# Nanobody edits against a PemK/MazF family toxin

The target is a type II toxin-antitoxin system PemK/MazF family toxin.

Target sequence: MYYNEGDVVYADILYMRHKGKKTERPTIIILEEKKETIIIAPISHKFKAGTYHLPLISPEEIVGKKLKYKVSFILIEETQEIERKFLRKKTQRRLKTSKFRQVLIFVRDAESIGKLKRLKGKSVFS

Starting nanobody, numbered sequentially rather than by an antibody scheme: QVQLQESGGGLVQAGGSLRLSCAASGSITTDAVAGWYRQAPGKQREFVAISYKSIKVEAGSVKGRFTISRDNAKNTVYLQMNSLEPEDTAVYYCNVLYAPRMYWGQGTQVTVSA

Computed backbone of the complex, before any changes:
């Protein structure tokens, strides 16, 4: 199964509140870095104060099947590199190009100020 | 650096109206994502409304009663709140996303009495 940057895909990922245990969540494909790994950012329908969340508005910012919730949040701080074997199913959705560019700006900003909790010490986007 | 200050909260009877204002210390451009969020006692902060370019979205619980607007010339975001209900009681927070920065106000209390 082939994935493109900006695709919305379910994946088994580490989530901040569950130490070491992967859970299946919707994610955005950020960057295909290597043959075996991929960089993703999780999506959540619940807002959590004090975290670096970027709103995602459906259907206005989505191409394809709209999301269940009109507003979801992209968890920029939880951006992480995962093995491709943890990708599950595509959702027949992707971000519009303008929205994906906004996501990349926020990921790069978060990286530059040390807010990427799962990618500490790595320069991913330069 | 941008500072946000909410105003217009207060005590109002059910069925009443309030208009919240959020004044920004810097220019709000059309590319900024402006929003209102609220936190009731003992609950997590929740989304109320977002304005981004021509897009306006209200949460389902306030649809038809609350309207977000913005006046970029005055660097101000508004929340018009009509047909208020006791469950709308909360601290209301303004939020502005200037890529790559996110700014929050300190909040304004809205209390709706039966």
């Amino acid at each position: 199964m082939y994935y493109n940057e900006g695709d919305v895909v379910y994946a088994d990922i580490l989530y901040m509140r569950h130490k070491g245990k992967k859970t299946e969540r919707p994610t955005i494909i950020i960057l295909e870095e290597k043959k075996e790994t991929i960089i993703i950012a999780p999506i959540s329908h619940k807002f959590k104060a004090g975290t670096y969340h970027l709103p995602l508005i459906s259907p206005e910012e989505i191409v394809g099947k709209k999301l269940k919730y009109k507003v979801s949040f992209i968890l920029i701080e939880e951006t992480q590199e995962i093995e491709r074997k943890f990708l599950r199913k595509k959702t027949q959705r992707r971000l519009k190009t303008s929205k994906f560019r906004q996501v990349l700006i926020f990921v790069r900003d978060a990286e530059s100020i040390g807010k990427l909790k799962r990618l500490k010490g790595k320069s991913v986007f330069s | 650096q941008v500072q946000l200050q909410e105003s217009g909260g207060g005590l109002v009877q059910a069925g009443g109206s309030l208009r919240l204002s959020c004044a920004a210390s810097g220019s709000i451009t059309t590319d900024a994502v402006a929003g209102w969020y609220r936190q009731a006692p003992g609950k997590q902060r929740e989304f109320v409304a977002i304005s981004y370019k021509s897009i306006k979205v209200e949460a389902g619980s306030v649809k038809g009663r609350f309207t977000i607007s913005r006046d970029n010339a005055k660097n101000t975001v508004y929340l018009q709140m009509n047909s208020l209900e006791p469950e709308d009681t909360a601290v209301y927070y303004c939020n502005v996303l200037y890529a790559p920065r996110m700014y929050w106000g300190q909040g304004t209390q809205v209390t709706v009495s039966a």

Every structure and binding outcome here is a computational prediction, not a measurement.

## Val57→Asp and Leu97→Gln

Is the candidate with Val57→Asp and Leu97→Gln predicted to bind better than the starting nanobody?

Result: No, it is a poorer predicted binder, so the start remains the running best. Val57 in CDR2 lies against target Lys70 and Val71, and Leu97 in CDR3 against target Leu54, Pro55 and Phe106. The candidate cannot be placed reliably, perhaps because polar groups suit these largely hydrophobic patches poorly.

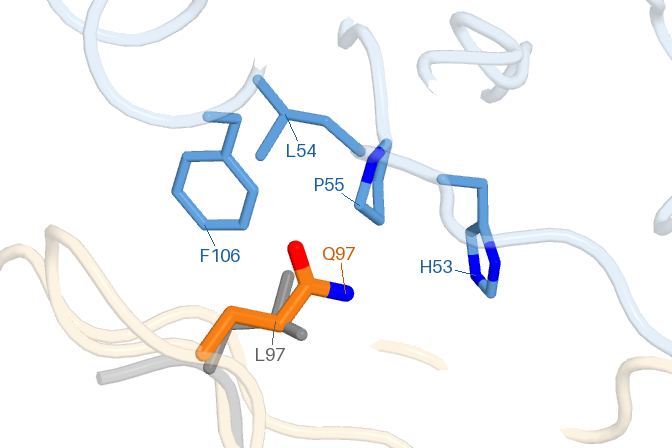
Leu97→Gln, with the old side chain gray, the new one orange, and target His53, Leu54, Pro55 and Phe106 blue. Only one of the repeated predictions is pictured each time, with dashes for its possible hydrogen bonds; the text follows the consensus of the predictions, so the two can differ.

## Ile55→Lys and Val57→Lys

Would Ile55→Lys with Val57→Lys be expected to raise or lower binding relative to the running best?

Result: Lower it sharply, most likely. Ile55 in CDR2 originally touches target Ile57 and Glu60. No dependable complex emerges, but lost hydrophobic contact and repulsion between binder Lys57 and target Lys70 are plausible causes.

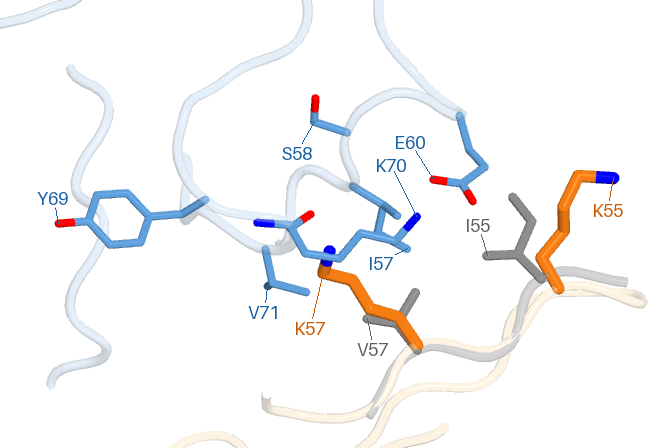
Ile55→Lys and Val57→Lys overlaid on the earlier pose, with target Ile57, Glu60, Lys70 and Val71.

## Leu97→His

Should Leu97→His count as a predicted gain of binding?

Result: No, it is a large predicted loss. The binding arrangement becomes uncertain, suggesting that a polar ring cannot replace leucine against target Leu54, Pro55 and Phe106.

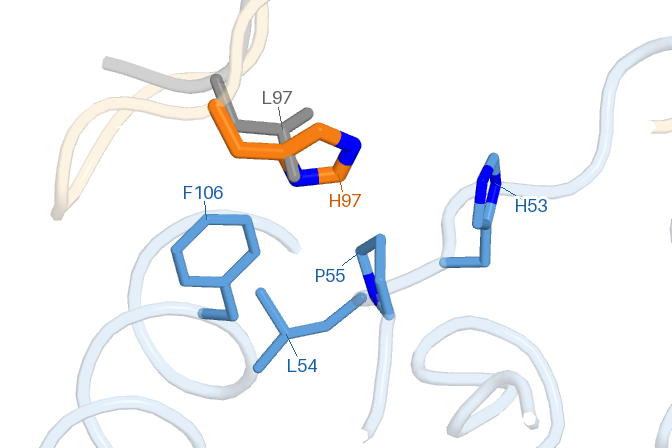
Leu97→His with target His53, Leu54, Pro55 and Phe106.

## Pro100→Ser and Met102→Phe

Do Pro100→Ser and Met102→Phe make a better predicted binder than the running best?

Result: No, they are about on par, and neither CDR3 edit is kept. Ser100 touches target Ile105, giving up proline's contact with target Asp109 and backbone hydrogen bond to target Tyr52. Phe102 keeps methionine's contact with target His53 and adds Leu54, Pro55 and Phe106. Binder Arg101 loses its salt bridge to Asp109, so gains and losses may cancel.

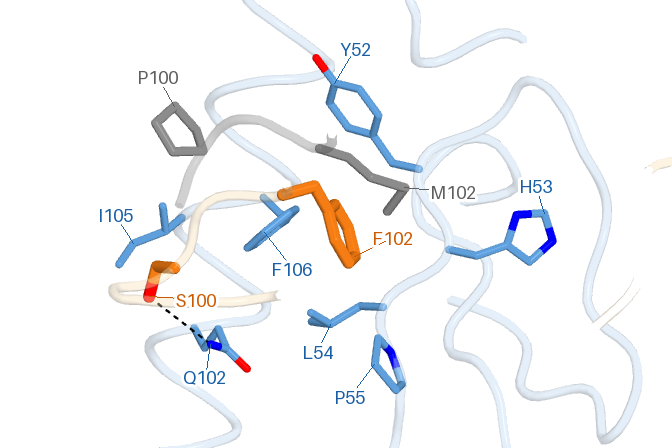
Pro100→Ser and Met102→Phe with target Tyr52, His53, Ile105 and Phe106.

## Ala32→Glu and Tyr52→His

Would Ala32→Glu with Tyr52→His be expected to raise or lower binding?

Result: Raise it, most likely, and this becomes the running best. Before and after, position 32 in CDR1 has no consistent target contact, and position 52 in CDR2 only grazes target Glu61. The contacts do not explain the gain.

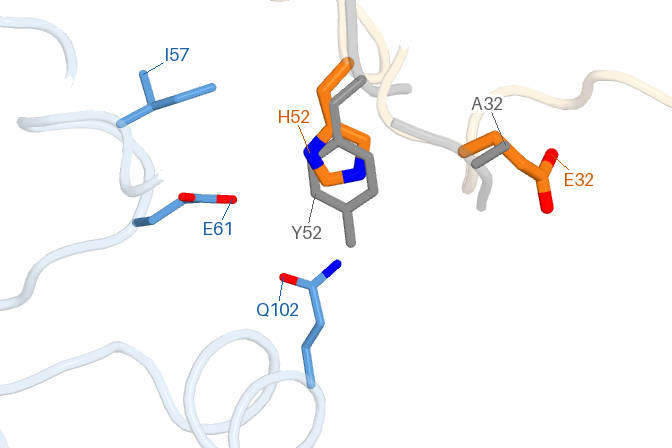
Ala32→Glu and Tyr52→His with target Ile57, Glu61 and Gln102.

## Pro100→Val

Is Pro100→Val a predicted gain-of-binding edit?

Result: No, it is predicted to lose binding. Valine keeps proline's contact with target Asp109 and adds Ile105, Phe106 and a backbone hydrogen bond to target Tyr52. Binder His52 gains a hydrogen bond to target Glu61, while binder Ala99 leaves Phe106. Proline's rigidity may matter more than the added contacts.

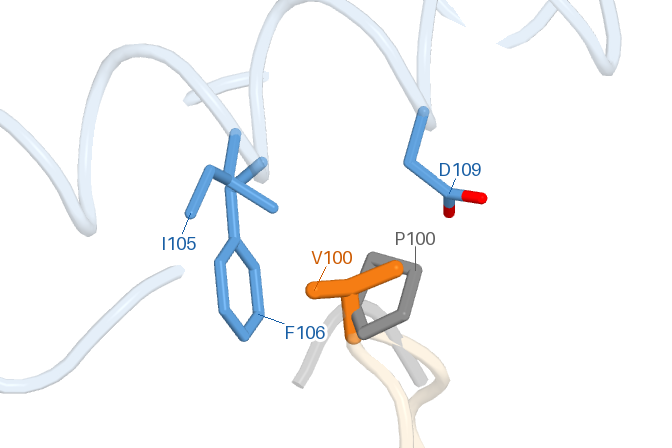
Pro100→Val with target Ile105, Phe106 and Asp109.

## Ile55→Leu and Arg101→Val

Is the candidate with Ile55→Leu and Arg101→Val predicted to outperform the running best?

Result: No, it is a far poorer predicted binder, with no trustworthy placement. Valine cannot form arginine's salt bridge to target Asp109, and leucine may fit differently against target Ile57 and Glu60. Either edit could be responsible.

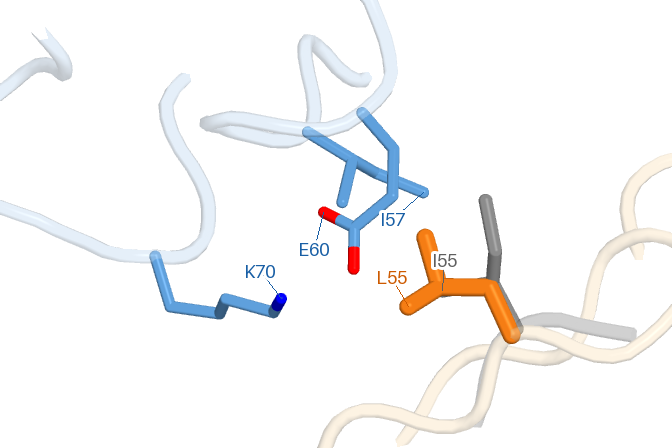
Ile55→Leu overlaid on the earlier pose, with target Ile57, Glu60 and Lys70.

## Leu97→Trp and Arg101→Val

Would Leu97→Trp with Arg101→Val raise or lower predicted binding?

Result: Lower it greatly, most likely. The modelled complex is unreliable, but tryptophan may crowd the spot where leucine meets target Pro55 and Phe106, and the charge that pairs with target Asp109 is again removed.

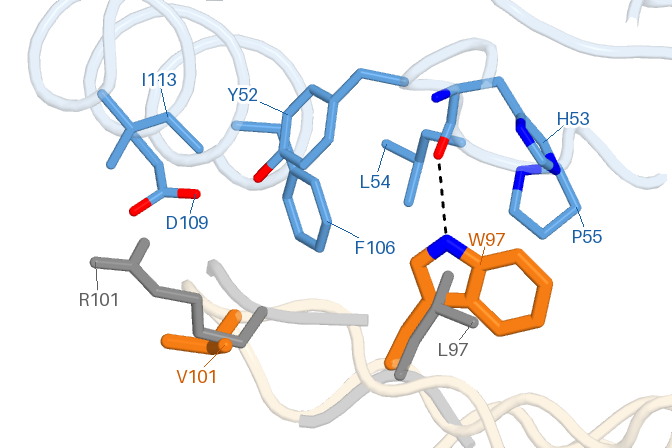
Leu97→Trp and Arg101→Val with target His53, Pro55, Phe106 and Asp109.

## Ile50→Phe and Pro100→Tyr

Should Ile50→Phe with Pro100→Tyr count as a predicted gain?

Result: No, predicted binding falls steeply. Ile50 in CDR2 rests on target Pro55 and Val71, and binder Pro100 on target Asp109. The candidate finds no convincing orientation, possibly because one or both rings are too bulky.

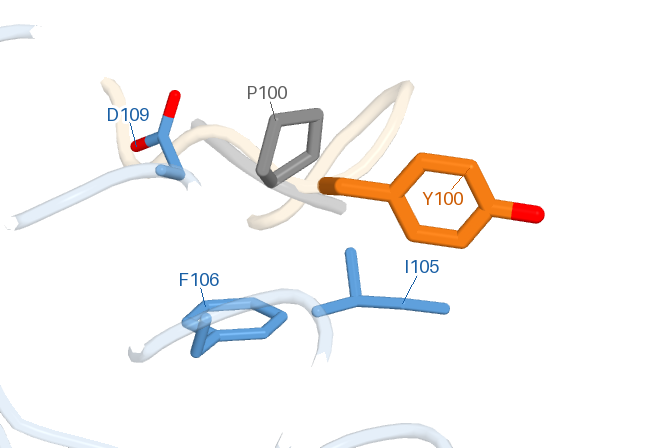
Pro100→Tyr with target Ile105, Phe106 and Asp109.

## Val33→Tyr and Met102→Asn

Do Val33→Tyr and Met102→Asn make a better predicted binder than the running best?

Result: Yes, a far better one, and both edits carry forward. Val33 in CDR1 only brushes target Pro55 and Gln102. Tyrosine lies against target Pro55, Ile57 and Glu61 and hydrogen-bonds to Glu61, Lys99 and Gln102, so its ring and hydroxyl appear to suit this mixed surface.

Asn102 gives up methionine's contacts with target Tyr52, Leu54 and Phe106 but stays against His53, hydrogen-bonding to its backbone. Binder Tyr37 also bonds to His53, binder Pro100 reaches Phe106, and binder Leu97 leaves Pro55. Neither edit can be credited alone.

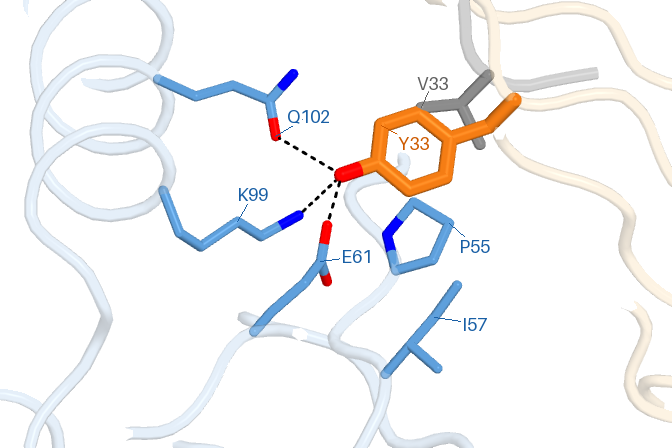
Val33→Tyr with target Pro55, Ile57, Glu61, Lys99 and Gln102.

## Leu97→Val

Would Leu97→Val be expected to raise or lower binding?

Result: Raise it, most likely, giving a new running best. Valine keeps leucine's contact with target Phe106 and adds His53, although binder Asn102 loses its bond to the His53 backbone and binder Trp104 stops touching that residue. A compact hydrophobic side chain seems to fit best here.

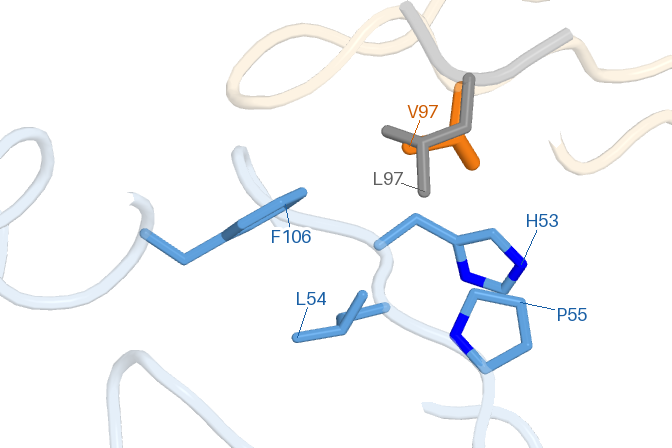
Leu97→Val with target His53, Leu54, Pro55 and Phe106.

## Ile55→Thr and Pro100→Lys

Is Ile55→Thr with Pro100→Lys a predicted gain-of-binding candidate?

Result: No, it is predicted to lose binding. Thr55 trades packing against target Ile57 and Glu60 for a hydrogen bond to Glu60. Lys100 forms a salt bridge with target Asp109, but both it and binder Ala99 lose target Phe106. The new polar bonds may not repay the lost hydrophobic contact.

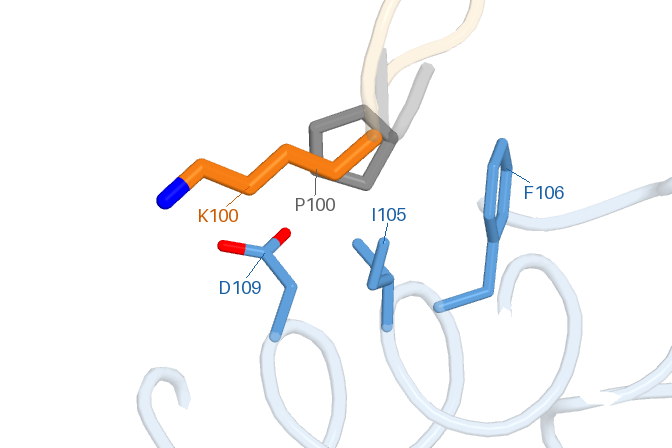
Pro100→Lys with target Ile105, Phe106 and Asp109.

## Val57→Gly and Pro100→Gly

Is the candidate with Val57→Gly and Pro100→Gly predicted to bind better than the running best?

Result: No, it is a much poorer predicted binder. Gly57 scarcely reaches valine's partners, target Lys70 and Val71. Gly100 gains a backbone hydrogen bond to target Tyr52 but loses Ile105, Phe106 and Asp109, while binder Tyr37 and Val97 leave target His53. Glycine probably costs both packing and rigidity.

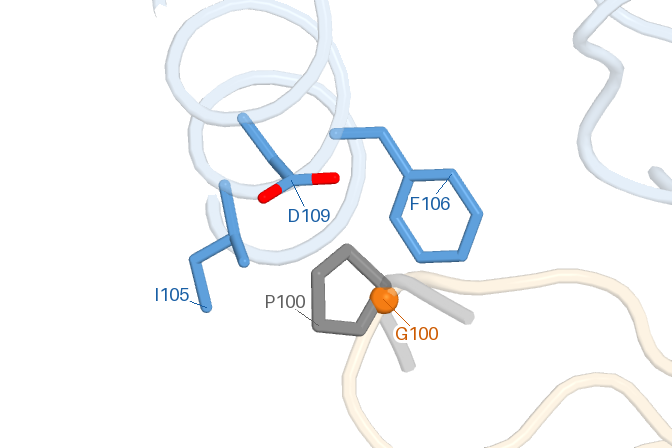
Pro100→Gly with target Ile105, Phe106 and Asp109.

## Val97→Ser

Would Val97→Ser be expected to raise or lower binding?

Result: Lower it, most likely. Serine hydrogen-bonds to the backbone of target His53 but loses valine's packing against His53 and Phe106. Small size is apparently insufficient without a nonpolar surface.

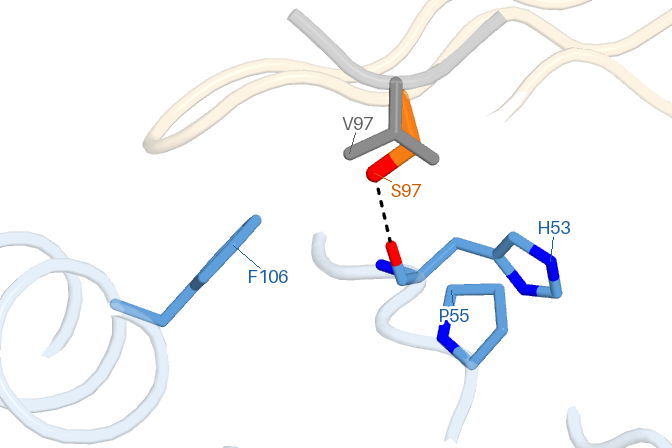
Val97→Ser with target His53, Pro55 and Phe106.

## Pro100→Met

Should Pro100→Met count as a predicted gain of binding?

Result: No, it is a large predicted loss. Methionine retains target Ile105, Phe106 and Asp109 and adds a backbone hydrogen bond to target Tyr52. Other contacts form too, but binder Tyr37 and Val97 lose target His53. Proline may hold CDR3 in a shape that supports the wider interface.

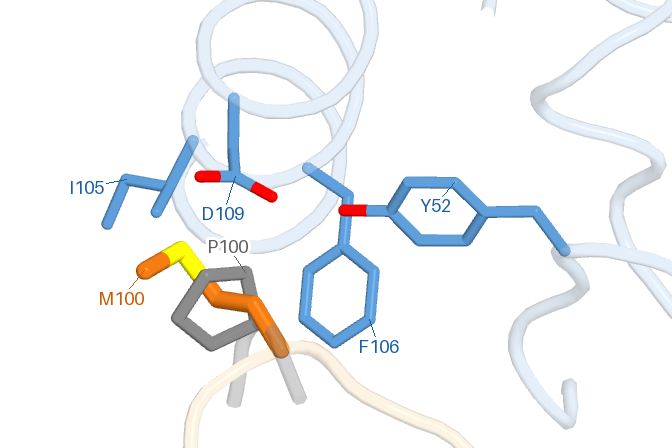
Pro100→Met with target Tyr52, Ile105, Phe106 and Asp109.

## Tyr33→Asn and Ile55→Trp

Do Tyr33→Asn and Ile55→Trp make a better predicted binder than the running best?

Result: No, a far poorer one. Asn33 only skims target Glu61, losing tyrosine's packing and hydrogen bonds. Trp55 keeps target Ile57 and Glu60 and adds Glu61, while binder Phe47 loses target Phe73. Asparagine is probably too short, though tryptophan's bulk may contribute.

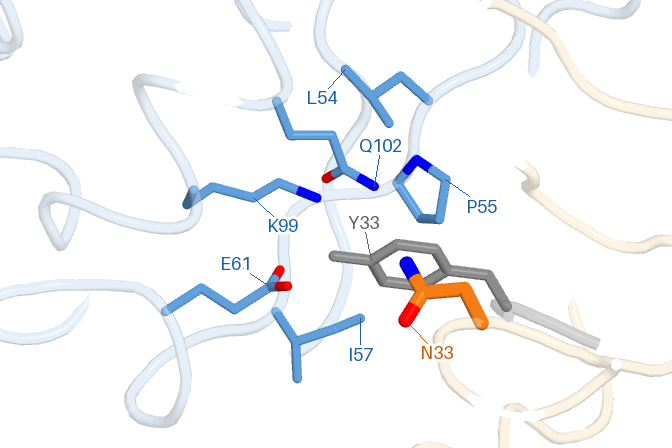
Tyr33→Asn with target Pro55, Ile57, Glu61, Lys99 and Gln102.

## Val57→Thr and Pro100→Lys

Would Val57→Thr with Pro100→Lys raise or lower predicted binding?

Result: Lower it, most likely. Thr57 keeps target Lys70 but loses Val71. Lys100 retains proline's partners and adds a salt bridge to target Asp109, yet binder Val97 and Ala99 lose target His53 and Phe106, respectively. Again, the charge pair seems not to offset disturbed packing.

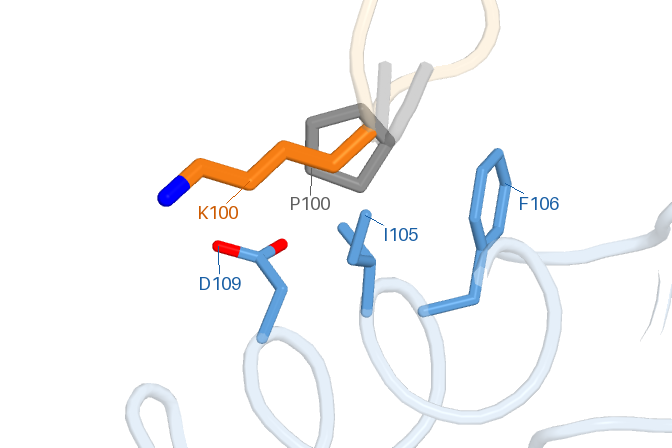
Pro100→Lys with target Ile105, Phe106 and Asp109.

## What this target wants from a binder

The overall best carries Ala32→Glu, Val33→Tyr, Tyr52→His, Leu97→Val and Met102→Asn. It has a confidently modelled interface and is predicted to bind far better than the start.

Final sequence: QVQLQESGGGLVQAGGSLRLSCAASGSITTDEYAGWYRQAPGKQREFVAISHKSIKVEAGSVKGRFTISRDNAKNTVYLQMNSLEPEDTAVYYCNVVYAPRNYWGQGTQVTVSA

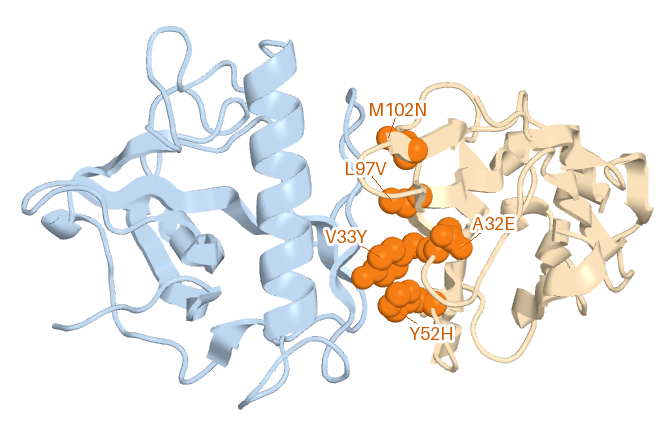
The final complex, with the target pale blue, the binder pale orange and the changed side chains as orange spheres.

The predictions favor tyrosine at binder position 33, covering target Pro55 and Ile57 while hydrogen-bonding to Glu61, Lys99 and Gln102. Its benefit is seen together with binder Asn102, which in the final model touches target His53 and bonds to the backbone of target Thr51. Binder Glu32 and His52 are also favored as a pair, for unclear reasons.

In CDR3, the predictions favor compact, hydrophobic Val97 against target His53 and Phe106, and rigid Pro100 against the target helix bearing Ile105, Phe106 and Asp109. Binder Arg101 supplies a positive charge for Asp109. In CDR2, aliphatic Ile50, Ile55 and Val57 cover target Pro55, Ile57 and Val71, although these three and Arg101 are only edited in combinations. The binder's unedited framework aromatics, Tyr37, Phe47 and Trp104, together cover target Phe47, His53, Val71 and Phe73.

The predictions argue against polar or bulky residues at binder position 97, replacing Pro100 and, less directly, making the aliphatic CDR2 positions polar or charged. An extra hydrogen bond or salt bridge is not enough by itself to improve predicted binding when hydrophobic packing is lost.